A histidine flanked by two glutamates marked one surface loop of the target, the CHRD domain of the Drosophila melanogaster dorsal-ventral patterning protein Sog. The binder was an antibody Fv.

Target sequence: IFQTLLAPHSAESSTKSSGLAWVYLNTDGSLAYNIETEHVNTRDRPNISLIEEQGKRKAKLEDLTPSFNFNQAIGSVEKLGPKVLESLYAGELGVNVATEHETSLIRGRLVPRPV

Starting heavy and light chains: VH: QVQLVQSGAEVKKPGASVKVSCKASGYSLTSYNLHWVRQAPGQGLEWMGYIRPSSGETKYNEKFRGKATMTSDTSASTAYMELSSLRSDDTAVYYCARREKEGDAWAYWGQGTTVTVSS VL: DIVMTQSPSTLSASVGDRVTITCKASQDVDDQLAWYQQKPGKAPKLLISDGDTLDSGVPSRFSGSGSGTEFTLTISSLQPDDFATYFCQQLKSTPITFGQGTKLEIK

This is the structural model for those sequences.
Amino acid sequence: IFQTLLAPHSAESSTKSSGLAWVYLNTDGSLAYNIETEHVNTRDRPNISLIEEQGKRKAKLEDLTPSFNFNQAIGSVEKLGPKVLESLYAGELGVNVATEHETSLIRGRLVPRPV
Amino acid sequence: QVQLVQSGAEVKKPGASVKVSCKASGYSLTSYNLHWVRQAPGQGLEWMGYIRPSSGETKYNEKFRGKATMTSDTSASTAYMELSSLRSDDTAVYYCARREKEGDAWAYWGQGTTVTVSS
Amino acid sequence: DIVMTQSPSTLSASVGDRVTITCKASQDVDDQLAWYQQKPGKAPKLLISDGDTLDSGVPSRFSGSGSGTEFTLTISSLQPDDFATYFCQQLKSTPITFGQGTKLEIK
Repeated sequence: IFQTLLAPHSAESSTKSSGLAWVYLNTDGSLAYNIETEHVNTRDRPNISLIEEQGKRKAKLEDLTPSFNFNQAIGSVEKLGPKVLESLYAGELGVNVATEHETSLIRGRLVPRPV
Repeated sequence: QVQLVQSGAEVKKPGASVKVSCKASGYSLTSYNLHWVRQAPGQGLEWMGYIRPSSGETKYNEKFRGKATMTSDTSASTAYMELSSLRSDDTAVYYCARREKEGDAWAYWGQGTTVTVSS
Repeated sequence: DIVMTQSPSTLSASVGDRVTITCKASQDVDDQLAWYQQKPGKAPKLLISDGDTLDSGVPSRFSGSGSGTEFTLTISSLQPDDFATYFCQQLKSTPITFGQGTKLEIK
């Protein structure tokens, strides 16, 4: 099980927004996720994505926005290749929440948690 | 190409005010915050605050609260910073700056506006 | 407020030298650190973002490293064009703050 807090990552954000993301790796190689947000206004058209951060490079891997309802996104991502799974265990995967006004309102990097 | 073009140099007397402009081109002004920075002669850089042109929201460095007023006119693609009750120690070059597309560092800077306050 | 402290304040060096400038943050800024070059009468120019990422068009002799509270800017082989003042900047939290600057002078 992997987890992160979602928080403003830079000085450009003056938001009270926050969140918590959980990711569970299923035996078939899919990722189940549960992402909860607070103070993320749906009228700002939030975009929630699974991202890969390798140093300074940030790449969108999956758009989780279709599963977002009010303050929570729950779903699963289809089988991921071994490279993506390697990135997950290396601490290079994260969750990003953007809006039409900000490319990163809150985000966090997924880290392993003991069950 | 992203450009930020500032208004020309100003010479003012103590107690006056000045309004510096920063005209954006090559992008929509509402897509990014615009920062203002002060550099006194021979000194370092001081962040004064930013405006979010999409909403008009501002964030000020506490040091400049009450001194600086940041506004924008999206139809003119221009941001403004007004300095009030000028003193000689407000003599500086004032810059506007915008972050890069994919990160938070400031890749785009105006050319600077020199404001000189002298009696 | 996060205080950014650069060292040295002034550095004298010759063309071809390797130089290193250090920036220390009073609090953890993750990788939210940028480096700028400024020449007299000009606006700052972005060199390094996110602590170690070279901005487009910046010569490869410039490099950045570090995270958290300690960061370095290195110029591997100085060129005449590199004599300028260098600033670090934290972008983690407001107020956004800069180091006091490092003036790189010809020896």

Residues were numbered sequentially along each chain, and those labelled heavy or light belonged to the antibody. All structures were modelled, and every binding outcome was predicted from them rather than measured. Each variant was made from and compared with the baseline, the best design up to that point.

## Variant 1

Mutating heavy His35 to Asn and light Thr94 to Trp left the design ranked as poorly as the start. Neither antibody could be placed reliably on the target, so no contacts could be assigned to the smaller amide in CDR-H1 or the bulky indole in CDR-L3. The starting design remained the baseline.

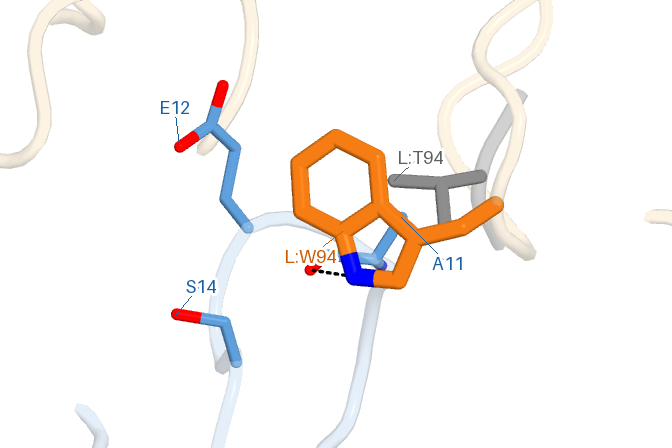
Light Thr94 to Trp is shown with the old side chain in gray, the new one in orange, and target Ala11, Glu12 and Ser14 in blue. Only one of the repeated predictions is pictured each time, with dashes for its possible hydrogen bonds; only those that persist from model to model count as bonds in the text.

## Variant 2

Heavy Leu34 to Ile, heavy Asp104 to Glu and light Lys92 to Arg together made no difference to the ranking. All three mutations preserved side-chain character while altering shape or reach. The binding mode stayed undefined, and they were set aside.

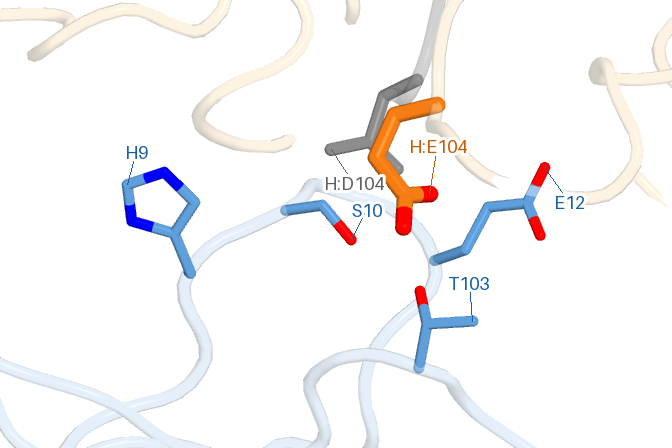
Heavy Asp104 to Glu is shown with target His9, Ser10, Glu12 and Thr103.

## Variant 3

The combination of heavy Asn33 to Tyr, heavy Ser54 to Lys and heavy Lys59 to Arg was predicted to bind better and became the baseline. A credible complex now emerged. In CDR-H1, heavy Tyr33 lay against target Glu12 and Glu102 and hydrogen bonded to the latter, spanning two target loops. In CDR-H2, heavy Lys54 formed a salt bridge with target Asp44 and rested against target His101, whereas heavy Arg59 only grazed target Ser13.

A large polar ring and a long cationic side chain plausibly suited this acidic surface better than the short residues they replaced, although no mutation was tested alone.

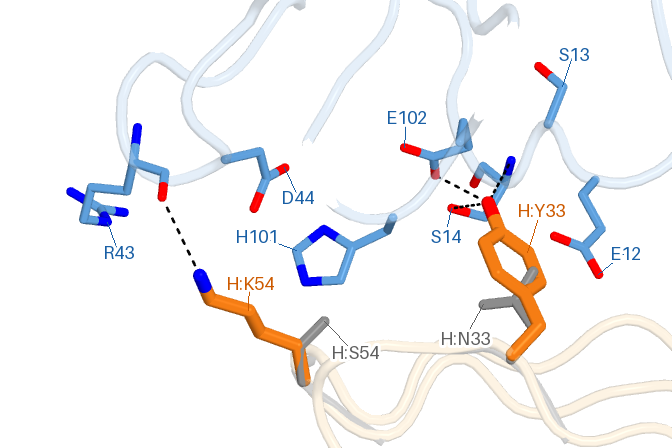
Heavy Asn33 to Tyr and heavy Ser54 to Lys are shown with target Glu12, Asp44, His101 and Glu102, the old binder superimposed on the new pose.

## Variant 4

With heavy Thr30 to Ser, light Asp52 to Glu and light Ser93 to Trp, the design ranked worse and was discarded. Heavy Thr30 had hydrogen bonded to target His101 through its backbone, while light Asp52 and light Ser93 had made marginal contact with target Lys56 and Ala11, respectively. The variant had no dependable placement. Tryptophan may have crowded CDR-L3, but these modest contacts did not explain the loss.

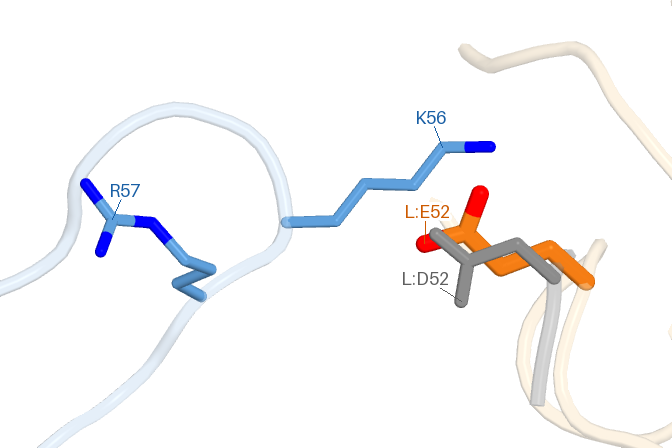
Light Asp52 to Glu is shown with target Lys56 and Arg57.

## Variant 5

Heavy Arg52 to Asp, heavy Lys54 to Asn and light Thr94 to Trp were predicted to destabilize the complex and were not kept. In the baseline, heavy Arg52 formed salt bridges with target Asp44 and Glu102, heavy Lys54 shared the same aspartate, and both lay against target His101. Light Thr94 packed against target Ala11.

The mutations took two positive charges from CDR-H2 and added a negative one opposite an acidic patch. This probably contributed to the loss of a defined complex, as might the added bulk in CDR-L3.

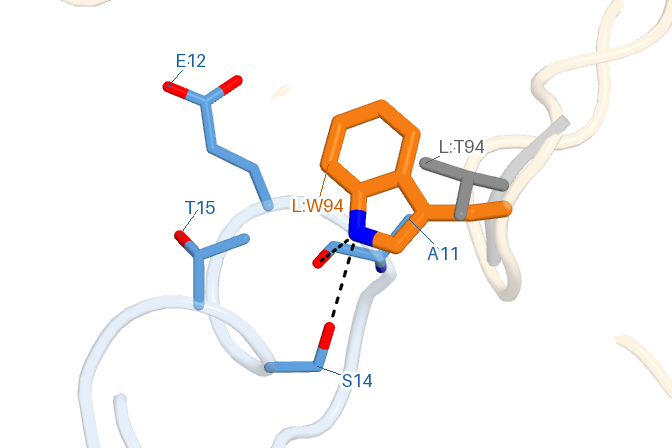
Light Thr94 to Trp is shown with target Ala11, Glu12, Ser14 and Thr15, the old binder superimposed on the new pose.

## Variant 6

The predicted effect of heavy Arg52 to Lys with heavy Glu57 to His was negative, and the baseline stood. Heavy Glu57 had only brushed target Ser14 and Thr15. Lysine preserved the charge of heavy Arg52, but its single amine may have been less able than a broad guanidinium group to bridge target Asp44 and Glu102. With two mutations and no trustworthy model of the new contacts, this reading remained tentative.

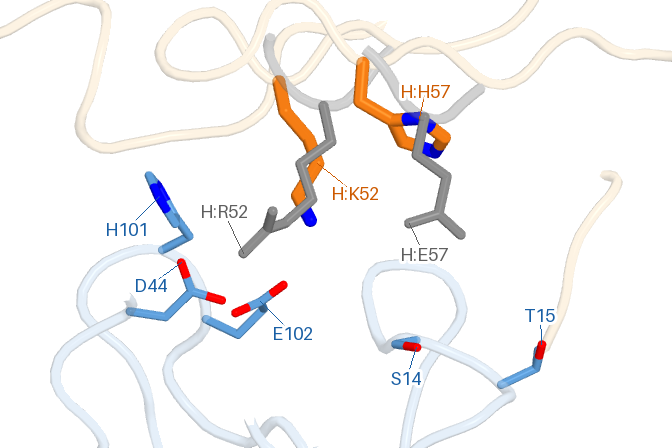
Heavy Arg52 to Lys and heavy Glu57 to His are shown with target Ser14, Thr15, Asp44, His101 and Glu102.

## Variant 7

The variant carrying heavy Arg99 to Val and light Lys92 to Glu was predicted to bind worse and was dropped. From CDR-H3, heavy Arg99 had formed a salt bridge with target Glu12 and a hydrogen bond to the backbone of target His101. A valine side chain could supply neither. Light Lys92 had shared a main-chain hydrogen bond with target Ala11, which glutamate could in principle retain, though its charge may have been unwelcome at an acidic site. The antibody's position became uncertain.

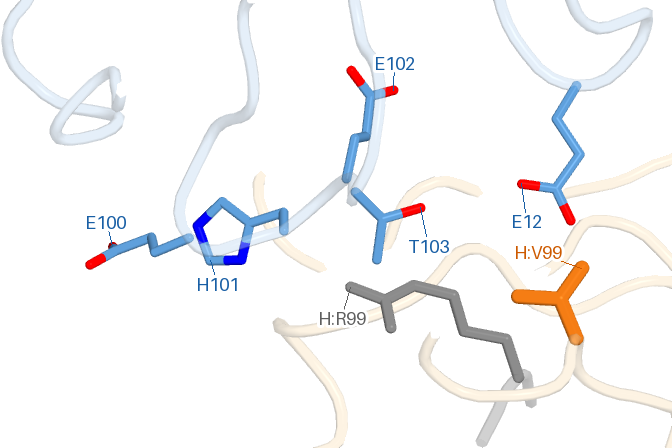
Heavy Arg99 to Val is shown with target Glu12, Glu100, His101, Glu102 and Thr103.

## Variant 8

Heavy Arg52 to Glu, paired with heavy Gly103 to Leu, ranked worse than the baseline, which was retained. No reliable arrangement of the complex remained. Glutamate would be expected to repel target Asp44 and Glu102, the arginine's former partners. Heavy Gly103 had lightly touched target Thr103, and leucine there could also have crowded or stiffened CDR-H3.

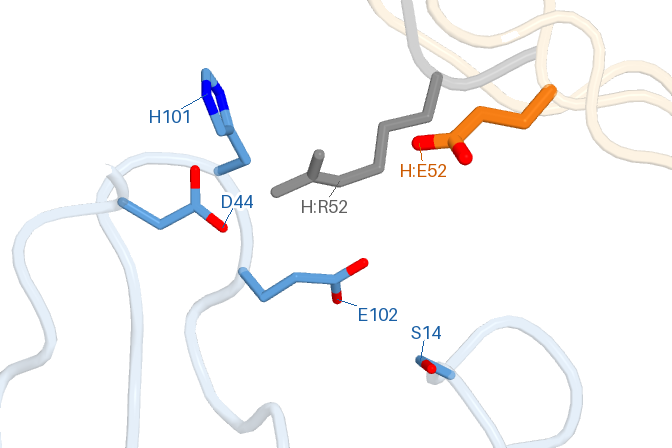
Heavy Arg52 to Glu is shown with target Ser14, Asp44, His101 and Glu102.

## Variant 9

Changing heavy Ser31 to Gln, heavy His35 to Lys and heavy Arg99 to Tyr had a negative predicted effect, so none was carried forward. Heavy Ser31 had made slight contact with target Glu100 and His101. The other two residues had converged on target Glu12, heavy His35 by a hydrogen bond and heavy Arg99 by a salt bridge. Replacing both partners of that carboxylate was a likely reason the binding mode became unclear, and the new lysine apparently did not compensate.

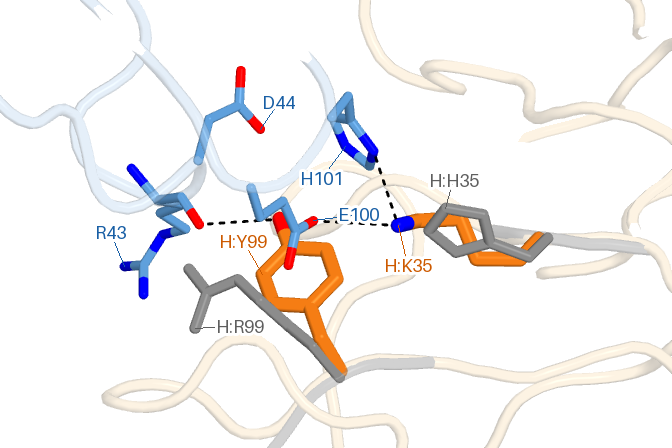
Heavy Arg99 to Tyr and heavy His35 to Lys are shown with target Arg43, Asp44, Glu100 and His101, the old binder superimposed on the new pose.

## Variant 10

Heavy Asp104 to Glu and light Lys92 to Arg were predicted to stabilize the complex and entered the baseline. Light Arg92 kept the main-chain bond with target Ala11, added hydrogen bonds to the backbone of target Pro8 and His9, and lay against that histidine. Light Asp30 also gained a hydrogen bond to target His9. Heavy Glu104 preserved the aspartate's bond to target Thr103 but came near the like charge of target Glu12.

The contacts pointed to arginine's additional hydrogen-bond donors as the likelier benefit. Both mutations had appeared without gain in variant 2, alongside heavy Leu34 to Ile, suggesting that they needed an established interface.

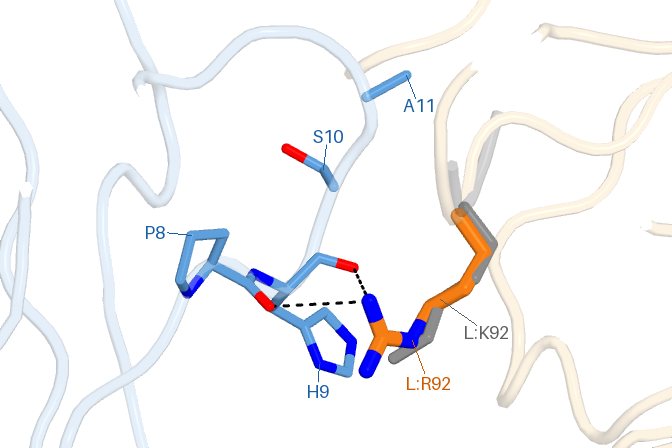
Light Lys92 to Arg is shown with target Pro8, His9, Ser10 and Ala11.

## Variant 11

With heavy Ser31 to Thr and light Gln32 to Leu, the design ranked far better and became the baseline. Heavy Thr31 made the same backbone hydrogen bond to target His101 that serine had made in the preceding baseline. In CDR-L1, light Gln32 had only skimmed target His9 and Ser10, whereas leucine packed against both. Heavy Glu104 also settled against target Ser10. A closer nonpolar fit over this loop probably drove the gain, though a contribution from threonine could not be excluded.

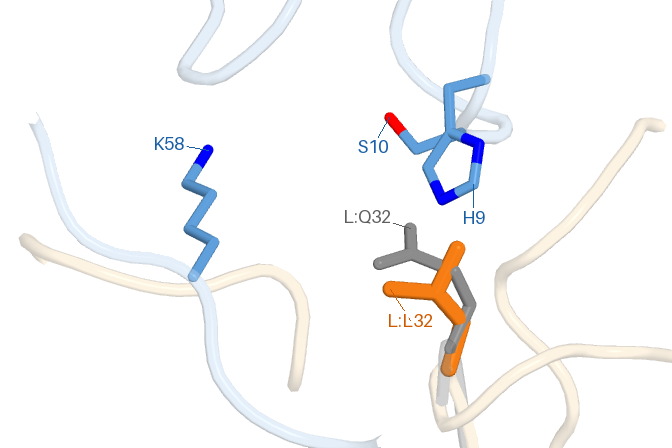
Light Gln32 to Leu is shown with target His9, Ser10 and Lys58.

## Variant 12

The combination of heavy Arg59 to His, light Asp31 to Gln and light Arg92 to Tyr was predicted to bind far worse and was rejected. Heavy Arg59 had made only glancing contact with target Ala11, Ser13 and Thr15, as had light Asp31 with target Lys56. Light Arg92 had been more engaged, lying against target His9 and bonding to its backbone. A rigid tyrosine was perhaps unable to do both, but the new complex was too uncertain to confirm this.

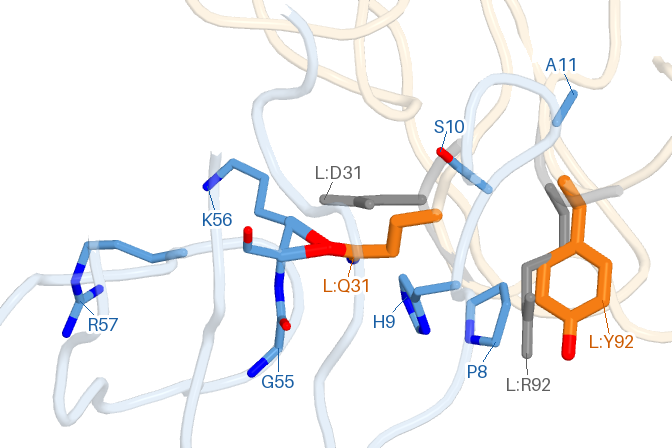
Light Arg92 to Tyr and light Asp31 to Gln are shown with target Pro8, His9, Ser10, Ala11 and Lys56.

## Variant 13

For heavy Tyr33 to Val, heavy Lys54 to Ser and heavy Gly103 to Ser, the predicted effect was strongly negative, leaving the baseline unchanged. Heavy Val33 still lay against target Glu12 but lost the packing and hydrogen bond with target Glu102. Heavy Lys54 had paired with target Asp44 and Glu100 and bonded to target His101, and heavy Gly103 had grazed target Thr103. Neither serine made a lasting contact.

The antibody shifted. Heavy His35 and Arg52 gained contacts with target Glu12, and heavy Arg59 with target Thr15, but hydrogen bonds were lost from heavy Thr30 and Thr31 to target His101 and from heavy Tyr50 to target Ser13. The shorter side chains at heavy positions 33 and 54 seemed unable to hold the loop around target His101.

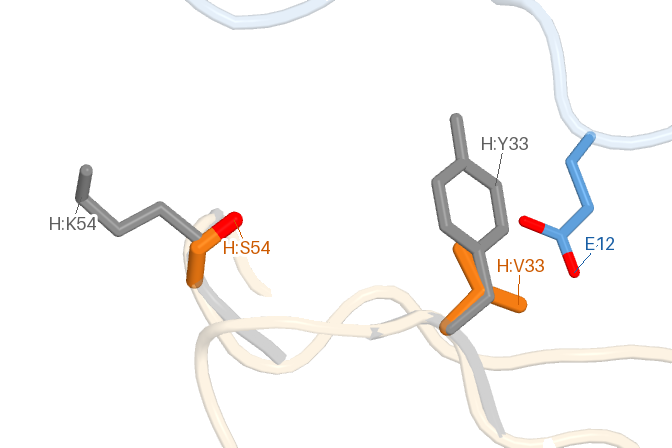
Heavy Tyr33 to Val and heavy Lys54 to Ser are shown with target Glu12, the old binder superimposed on the new pose.

## Variant 14

Heavy Arg99 to Ser and light Leu32 to Thr were predicted to destabilize the complex greatly and were not adopted. Serine lacked the length and charge with which heavy Arg99 had linked target Glu12 to the backbone of target His101. Threonine offered less nonpolar surface than leucine to target His9 and Ser10. No convincing binding mode survived, possibly because both chains lost an anchor at once.

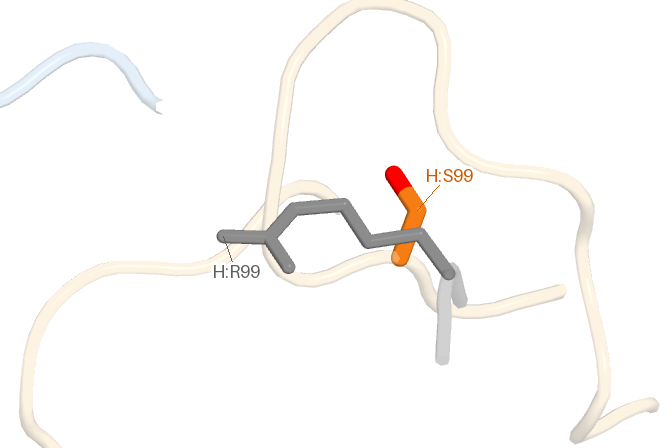
Heavy Arg99 to Ser is shown with the old binder superimposed on the new pose and no target residue near enough to draw.

## Variant 15

Mutating heavy His35 to Lys, heavy Glu104 to Thr and light Leu32 to Ser gave a design that ranked far worse, and the baseline was kept. Heavy His35 had hydrogen bonded to target Glu12, heavy Glu104 had bonded to target Ser10 and Thr103, and light Leu32 had covered target His9 and Ser10. Although the mutations made the antibody more positive, it could no longer be placed with confidence on this acidic site. Shape and reach appeared to matter more than net charge.

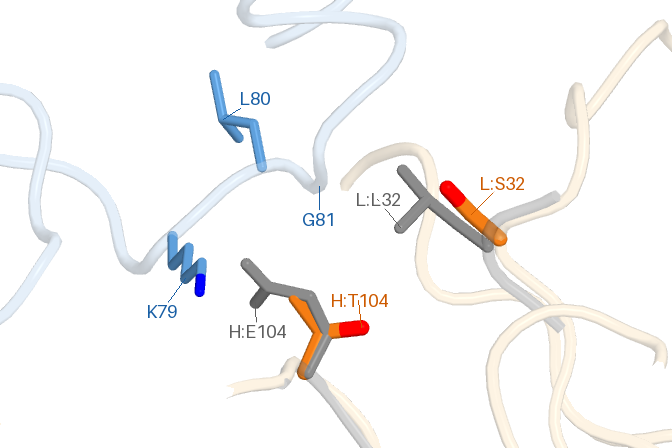
Heavy Glu104 to Thr and light Leu32 to Ser are shown with target Lys79, Leu80 and Gly81, the old binder superimposed on the new pose.

## The resulting design

Variant 11 was the best overall and ranked far better than the start, with a modelled interface of moderate confidence. It carried heavy Ser31 to Thr, Asn33 to Tyr, Ser54 to Lys, Lys59 to Arg and Asp104 to Glu, together with light Gln32 to Leu and Lys92 to Arg.

Final heavy and light chains: VH: QVQLVQSGAEVKKPGASVKVSCKASGYSLTTYYLHWVRQAPGQGLEWMGYIRPKSGETRYNEKFRGKATMTSDTSASTAYMELSSLRSDDTAVYYCARREKEGEAWAYWGQGTTVTVSS VL: DIVMTQSPSTLSASVGDRVTITCKASQDVDDLLAWYQQKPGKAPKLLISDGDTLDSGVPSRFSGSGSGTEFTLTISSLQPDDFATYFCQQLRSTPITFGQGTKLEIK

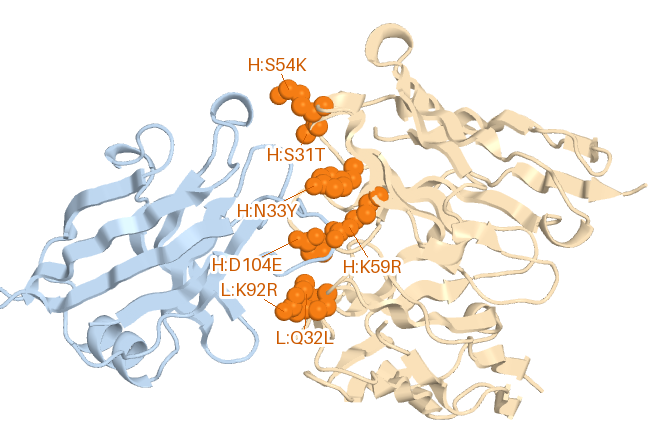
The whole final complex is shown with the target in pale blue, the binder in pale orange and the side chains that differ from the start as orange spheres.

On the heavy chain, the predictions favored long cationic side chains placed against specific carboxylates: heavy Arg52 and Lys54 for the patch formed by target Asp44, Glu100 and Glu102, and heavy Arg99 for target Glu12. They also favored a hydrogen-bonding aromatic, heavy Tyr33, between the two target loops, with polar support from heavy His35, Tyr50 and Glu104. On the light chain, they favored nonpolar Leu32 and hydrogen-bonding Arg92 and Asp30 around target His9, while light Thr94 and Ile96 packed against target Ala11.

Because mutations were always tested in groups, these individual preferences were inferred. The predictions argued against acidic residues at heavy position 52, shorter side chains at heavy positions 33, 54 and 99, lysine at heavy position 35, small polar residues at light position 32, and bulky aromatics at light positions 92 to 94.